The target is a DUF3263 domain-containing protein from Gordonia.

Target sequence: MTVHQLRPNNERRNLPADNQTTPLDFLAQWYRHGGGSDQEIFETFGITSREYFSHILETLDDEHSDFSVATVAAIRSVARRRLWLAS

Starting nanobody (VHH), numbered sequentially along the chain: QVQLVESGGGLVQPGGSLRLSCAASGSGILVLEMGWYRQAPGEQRESVASMDNKGTTNYADSVKGRFTISRDNAKNTVALQMNSLKPEDTAVYYCHALLFRGSRRVDYWGQGTQVTVSS

Computed backbone of the complex, before any changes:
Amino acid sequence: MTVHQLRPNNERRNLPADNQTTPLDFLAQWYRHGGGSDQEIFETFGITSREYFSHILETLDDEHSDFSVATVAAIRSVARRRLWLAS
Amino acid sequence: QVQLVESGGGLVQPGGSLRLSCAASGSGILVLEMGWYRQAPGEQRESVASMDNKGTTNYADSVKGRFTISRDNAKNTVALQMNSLKPEDTAVYYCHALLFRGSRRVDYWGQGTQVTVSS
Repeated sequence: MTVHQLRPNNERRNLPADNQTTPLDFLAQWYRHGGGSDQEIFETFGITSREYFSHILETLDDEHSDFSVATVAAIRSVARRRLWLAS
Repeated sequence: QVQLVESGGGLVQPGGSLRLSCAASGSGILVLEMGWYRQAPGEQRESVASMDNKGTTNYADSVKGRFTISRDNAKNTVALQMNSLKPEDTAVYYCHALLFRGSRRVDYWGQGTQVTVSS
């Protein structure tokens, strides 16, 4: 279970960049900045923003997360907006 | 349920060619890397070829120049073109995928397809 919490903009950002960042953890870090650029998403996961945000919405529909209800709502809102913009 | 469906194995003469194909299917998956492993009787399973989403490939030394991996990321498919086949290529070939299923990073394996290179 990837219940490891990623807190955007906390006082220390010493989490290493690696290939173990989950799609939800990435968005938890970036949702206040609009979800990350297309380039940042590609560098992290090797996929398009459309594929990424579709996966986020499916994950939120299929799984419970350890994020607060407010954070989940914000993440879902960003993902929906980014999919609309990519359509 | 995640499934990897392989096809394309069979019997071929030395110097011949085969093309293996594999598709990953399932809801809520994000495929990161796909590839092929093989195992001959009495031997350890070995990596043959792999490709990640950025197009980075890795090949076993024994197949370089003869085998070519390709992917269609939109369809979550991988193919292995095997040319100039030799008897030592005889093995069961397994499709492999590294993916996120939801938030979990997991490996999945196909059931295997037999490739036999013999006169």

Every structure and every effect on binding described here is a computational prediction, not a measurement.

## Variant 1: T56→N

The swap T56→N alters a CDR2 threonine that has no stable contact with the target. On evaluation, the predicted effect is inconsequential. The pose shifts, but the asparagine likewise finds no lasting partner, which probably explains why either small polar residue serves. The starting design remains the current lead.

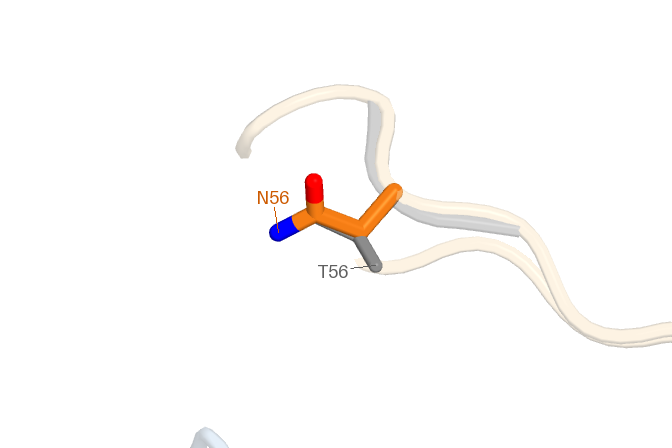
T56→N, with the old side chain in gray and the new in orange; target residues, blue in other close-ups, are too distant to be drawn. Dashes in these pictures mark polar contacts in a single prediction; the text follows the consensus of the predictions, so the two can differ.

## Variant 2: R105→Q

In CDR3, R105→Q replaces an arginine that hydrogen-bonds to the backbone of target N19. Predicted binding holds steady against the current lead, and the swap is not kept. In a shifted pose, Q105 only grazes target Q20, while binder F100 gains packing against that residue. The lost bond may be of little value, or the new packing may offset it.

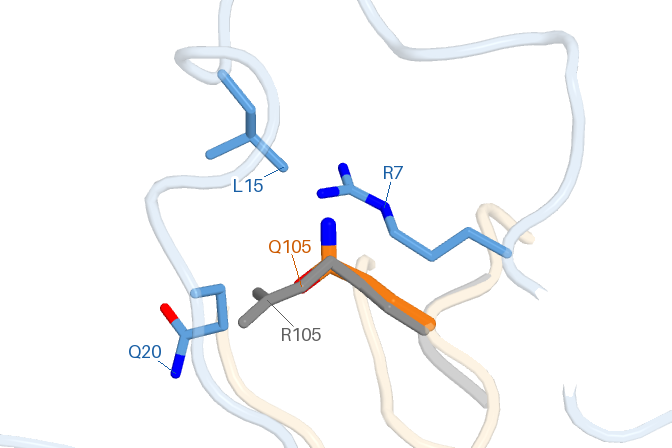
R105→Q, shown with target R7, L15 and Q20.

## Variant 3: R101→H

R101→H changes a CDR3 arginine that makes only glancing contact with target E63. Checked in silico, it looks like a wash, and the current lead stands. The pose moves, and histidine brushes E63 just as lightly. In this design the arginine's charge seems to contribute little.

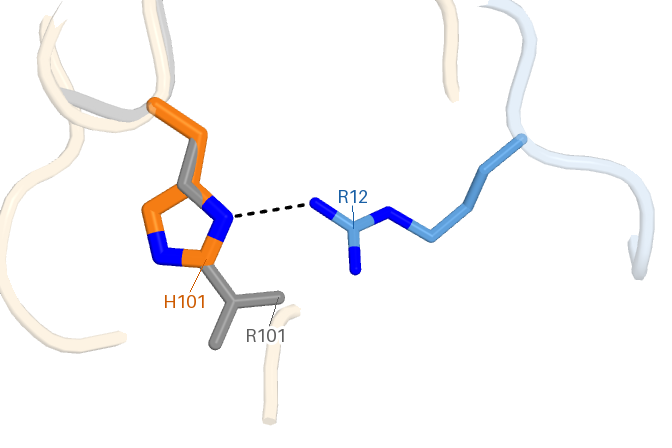
R101→H, shown with target R12.

## Variant 4: S103→G

S103→G removes the side chain of a CDR3 serine that hydrogen-bonds to target E63 through both its hydroxyl and its backbone. The computed verdict is detrimental, so serine stays. The variant cannot be placed reliably on the target. Glycine has no hydroxyl to offer the carboxylate, and its flexibility may also loosen the loop that presents the backbone bond.

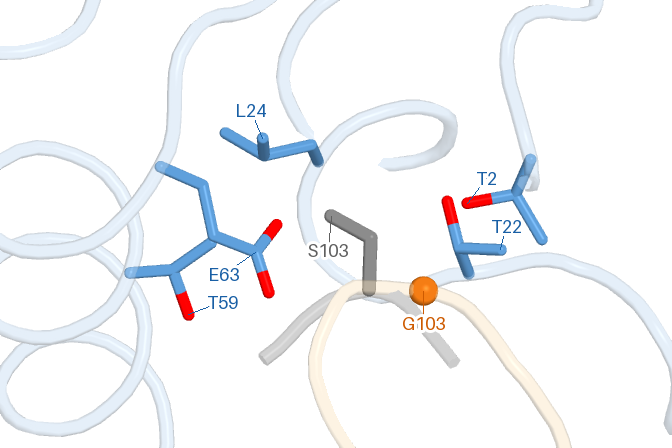
S103→G, overlaid on the current lead's pose, with target T22, L24, T59 and E63.

## Variant 5: L30→A

L30→A shortens a CDR1 leucine that rests against target I47 and H55. Modelled binding deteriorates sharply relative to the current lead, and the swap is dropped. No dependable pose emerges. A lone methyl group probably cannot span the nonpolar surface between the loop residue I47 and the helical H55.

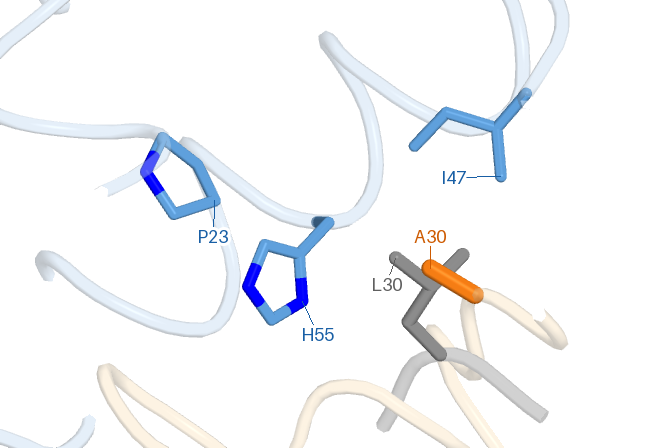
L30→A, shown with target P23, I47 and H55.

## Variant 6: L30→H

L30→H puts an imidazole ring where the binder's leucine meets target I47 and H55. In silico, this looks like a major downgrade, and leucine is retained. The binding geometry is uncertain, so no new contacts can be assigned. Histidine has roughly the bulk of leucine but is flat and polar, suggesting that volume alone does not satisfy this site.

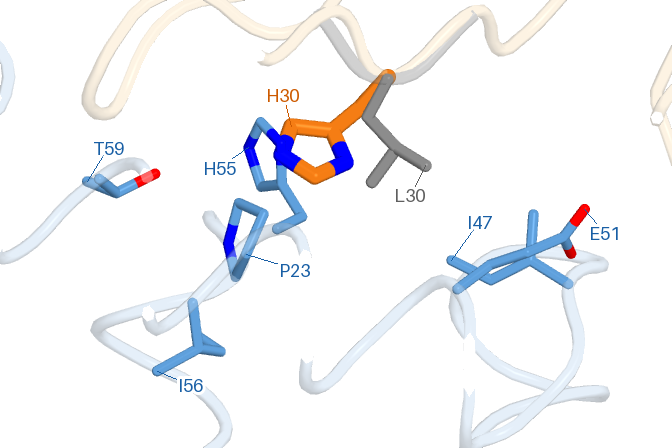
L30→H, overlaid on the current lead's pose, with target P23, I47, E51 and H55.

## Variant 7: L30→Y

L30→Y exchanges the same CDR1 leucine, with its packing on target I47 and H55, for a large aromatic residue. The prediction is strongly detrimental, leaving the current lead unchanged. The complex has no well-defined arrangement. The long, rigid phenol side chain may be unable to fit where a compact aliphatic one does.

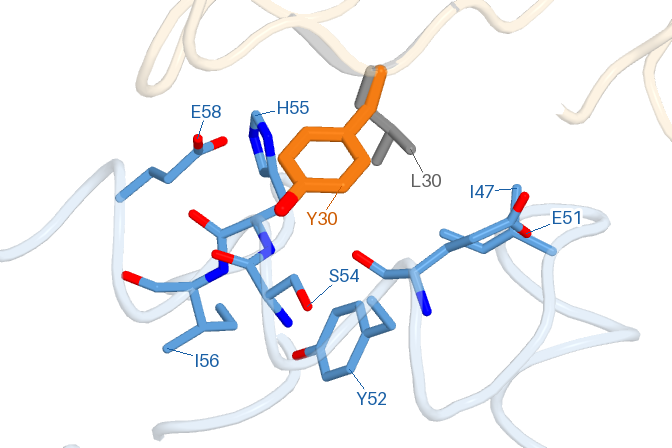
L30→Y, overlaid on the current lead's pose, with target I47, E51, Y52, H55 and E58.

## Variant 8: K54→V

In CDR2, K54→V replaces a lysine that lies against target F42, E43 and G46 and hydrogen-bonds to the E43 backbone. Predicted binding weakens against the current lead, and the swap is discarded. No trustworthy pose is obtained. Short, β-branched valine probably lacks the reach to cover this helix end, and its side chain cannot donate a hydrogen bond.

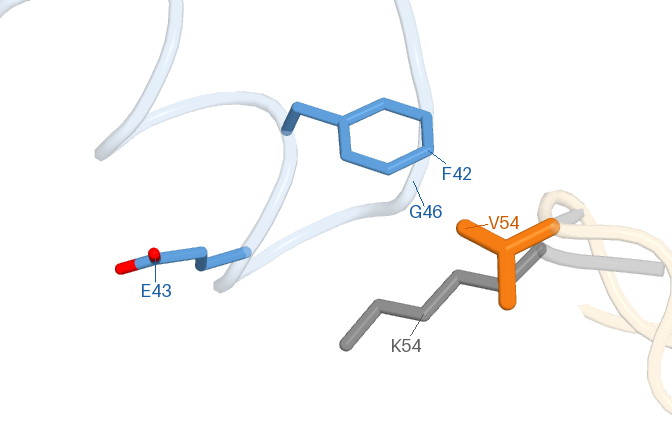
K54→V, overlaid on the current lead's pose, with target F42, E43 and G46.

## Variant 9: G102→D

G102→D adds an acidic side chain to a CDR3 glycine whose backbone hydrogen-bonds to target H55. The computational check points to a severe downgrade, so glycine remains. The variant's placement is unresolved. A side chain here may crowd the target or distort the loop, and a carboxylate could also be repelled by nearby target E63.

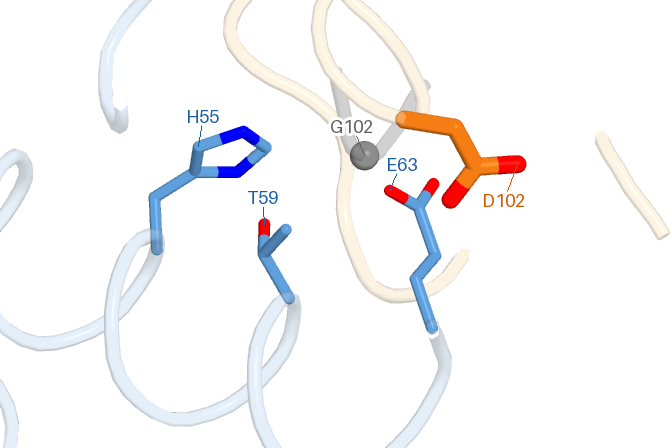
G102→D, overlaid on the current lead's pose, with target H55, T59 and E63.

## Variant 10: G102→Q

G102→Q places a neutral amide on the same glycine, the backbone partner of target H55. The modelled effect is detrimental, and the swap is not adopted. Again there is no reliable pose to inspect. The loss is smaller than with aspartate, consistent with a cost for adding a side chain and a further cost for negative charge.

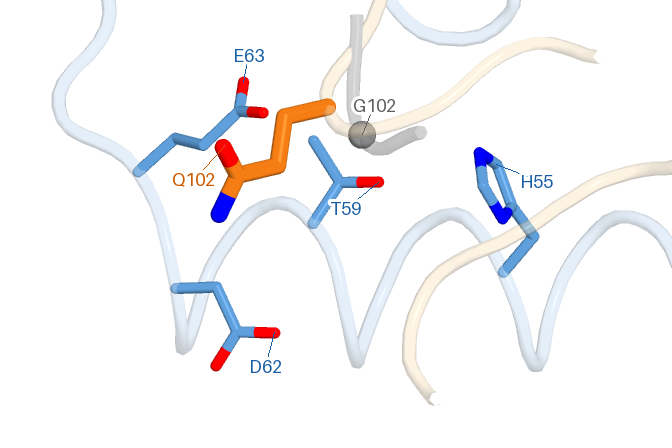
G102→Q, overlaid on the current lead's pose, with target H55, T59, D62 and E63.

## Variant 11: L30→I

L30→I moves the branch point of the CDR1 side chain that contacts target I47 and H55. Binding is predicted to hold level with the current lead, which keeps its leucine. Although the pose shifts, isoleucine packs against the same two residues. Set beside alanine, histidine and tyrosine, this suggests a need for a medium-sized aliphatic group, with some latitude in its branching.

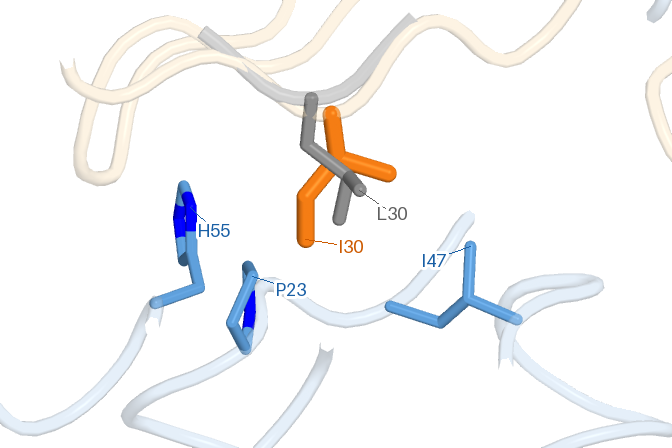
L30→I, shown with target P23, I47 and H55.

## Variant 12: K54→Y

K54→Y introduces an aromatic ring in place of the CDR2 lysine that touches target F42, E43 and G46 and bonds to the E43 backbone. Checked in silico, it looks like an upgrade, and the variant becomes the current lead. In an adjusted pose, Y54 preserves the packing and hydrogen-bonds to the backbones of F42, E43 and G46. Helix ends often expose unpaired backbone groups, and tyrosine plausibly suits this one by combining a broad packing face with the reach and polar tip that valine lacks.

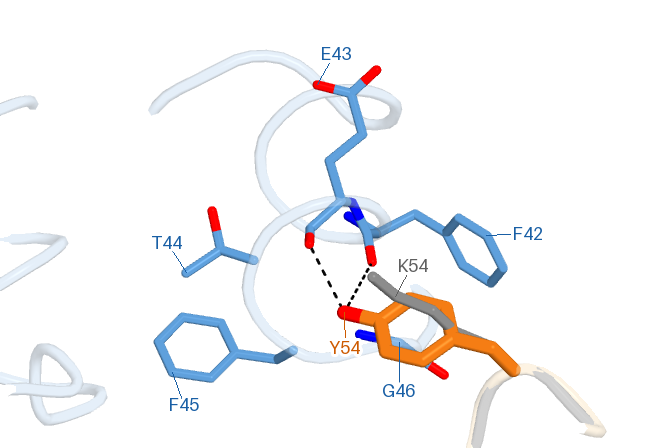
K54→Y, shown with target F42, E43, T44, F45 and G46.

## Variant 13: L30→Y with Y54 present

L30→Y is now made in the design carrying Y54, where the binder's leucine still sits against target I47 and H55. The computed verdict is strongly detrimental, and the swap is set aside. As before, no credible pose is found. The recurrence suggests a local mismatch at position 30 that the change in CDR2 cannot compensate for.

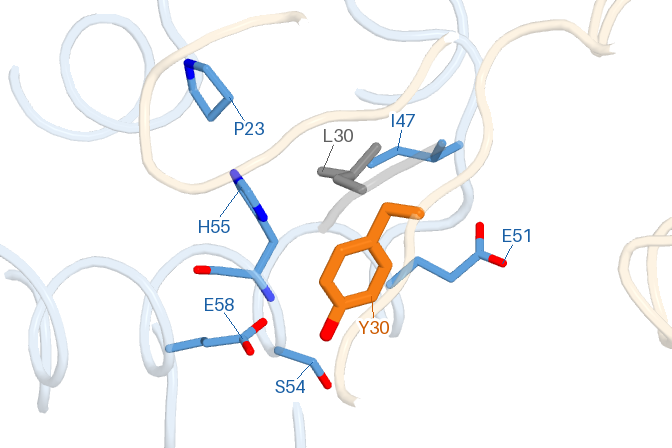
L30→Y, shown with target P23, I47, E51, S54, H55 and E58.

## Variant 14: G28→R

G28→R adds a long, basic side chain to a CDR1 glycine whose backbone, in the current lead, hydrogen-bonds to target E58. Expected binding stays about the same, and the swap is not carried forward. The pose shifts, with R28 packing against target E58 and D62 and forming salt bridges to D62 and E63. These contacts do not explain the flat result. Their benefit may be cancelled by the cost of desolvating the charges and immobilizing a flexible side chain.

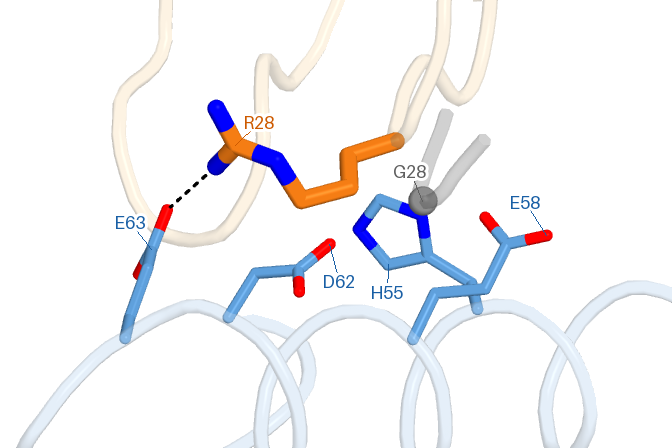
G28→R, shown with target H55, E58, D62 and E63.

## Variant 15: L30→N

L30→N substitutes a polar amide for the binder leucine that covers target I47 and H55. By computation it appears a steep downgrade, and the current lead is retained. The variant has no convincing placement on the target. Asparagine resembles leucine in outline, so the loss supports the inference that hydrophobic character matters here as well as shape.

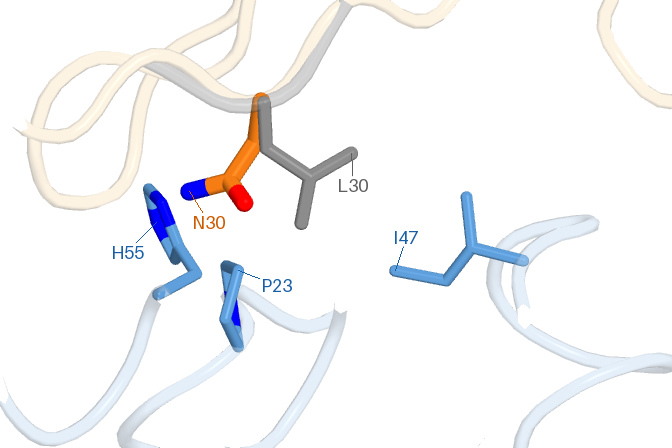
L30→N, overlaid on the current lead's pose, with target P23, I47 and H55.

## Variant 16: S103→Y

S103→Y enlarges the CDR3 serine that holds target E63 through side-chain and backbone hydrogen bonds. The predicted effect is detrimental, so serine is kept. In the altered pose, Y103 packs against target L24, T59, E63 and S65, and binder Y54 gains a bond to the backbone of target T44, but the hydrogen bonds to E63 are gone. Together with the glycine result, this suggests that serine's close polar pairing is worth more than added contact surface.

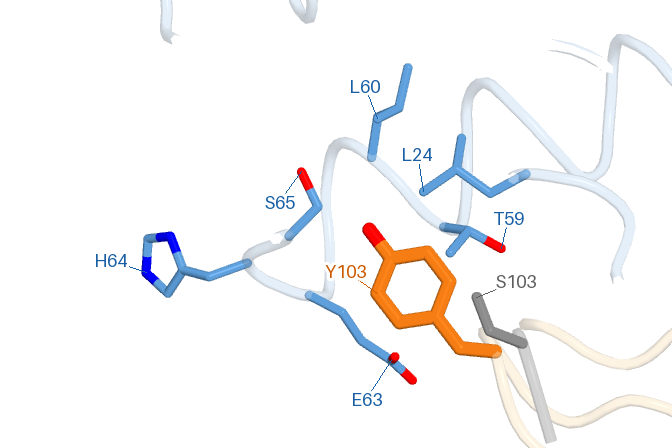
S103→Y, shown with target L24, T59, E63 and S65.

## Variant 17: G28→A

G28→A adds a methyl group to the CDR1 glycine that bonds through its backbone to target E58. Modelled binding improves over the current lead, and A28 is carried forward alongside Y54. Alanine keeps the backbone bond and also packs against E58. As the pose shifts, binder R101 gains a salt bridge to target D62. The methyl may steady the loop while preserving a hydrogen bond that the arginine variant lacks, and the new salt bridge may contribute too.

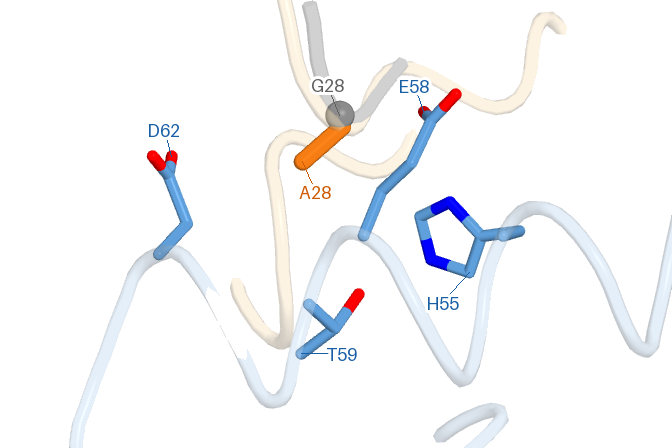
G28→A, shown with target H55, E58, T59 and D62.

## Variant 18: L98→D

L98→D puts a carboxylate in place of a CDR3 leucine that only skims target L15. In silico it looks like an upgrade, and this variant becomes the current lead. D98 has no persistent target contact, but the pose shifts and binder L30 gains packing against target P23. The contacts at position 98 do not account for the gain, which may arise indirectly from how CDR3 and the binder as a whole are seated.

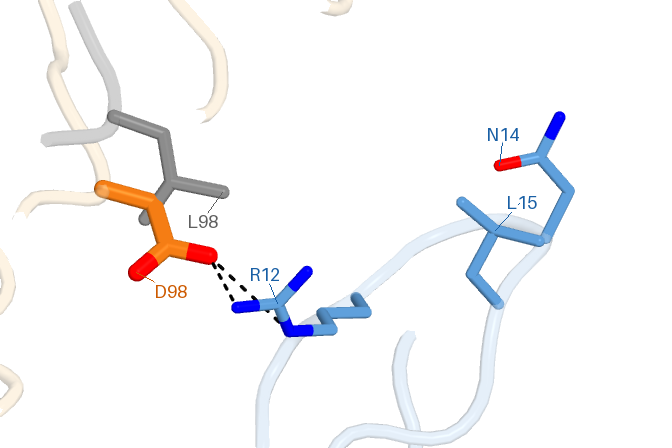
L98→D, shown with target R12, N14 and L15.

## Final design

The best design overall carries G28→A, K54→Y and L98→D. Its predicted binding is far better than that of the starting nanobody, and its interface is modelled with confidence.

Final sequence: QVQLVESGGGLVQPGGSLRLSCAASGSAILVLEMGWYRQAPGEQRESVASMDNYGTTNYADSVKGRFTISRDNAKNTVALQMNSLKPEDTAVYYCHADLFRGSRRVDYWGQGTQVTVSS

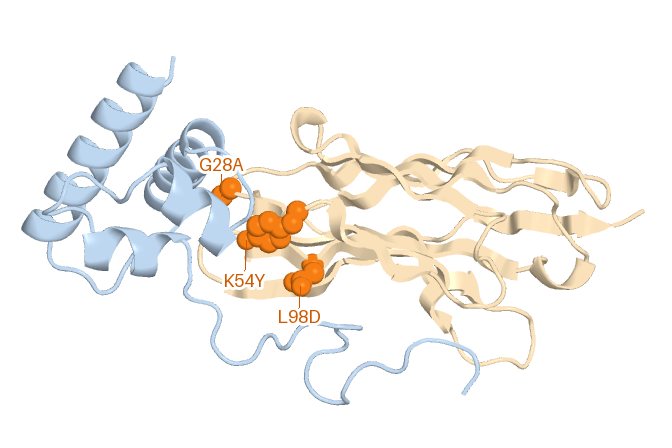
The whole final complex, with the target in pale blue, the binder in pale orange and the side chains that differ from the start as orange spheres.

## What the target wants from a binder

In CDR1, the predictions favor a medium-sized aliphatic residue at position 30, where leucine meets target P23, I47 and H55. Isoleucine serves about as well, whereas small, polar or aromatic replacements are heavily penalized. At position 28 they favor alanine, which in the final design packs against target E58 and bonds through its backbone to H55 and E58. Arginine there brings no net benefit despite its salt bridges.

In CDR2, they favor a long side chain able to hydrogen-bond at position 54, facing target F42, E43 and G46. Tyrosine is preferred to lysine, and valine is disfavored. In CDR3, they favor glycine at 102, with its backbone bonded to target H55, and serine at 103, paired with target E63. Added bulk at either position is best avoided, especially an acidic group at 102, as is removing the serine hydroxyl. Aspartate is preferred to leucine at 98, for reasons that remain unclear.

The modelled interface also includes binder S27 on target D62, binder N53 on target F45 and G46, and binder F100 on target T22, P23 and F45, though no swap tests these positions. Binder positions 56, 101 and 105 each tolerate the one swap tried, but the result at 101 predates its salt bridge to target D62 and may not hold in the final design.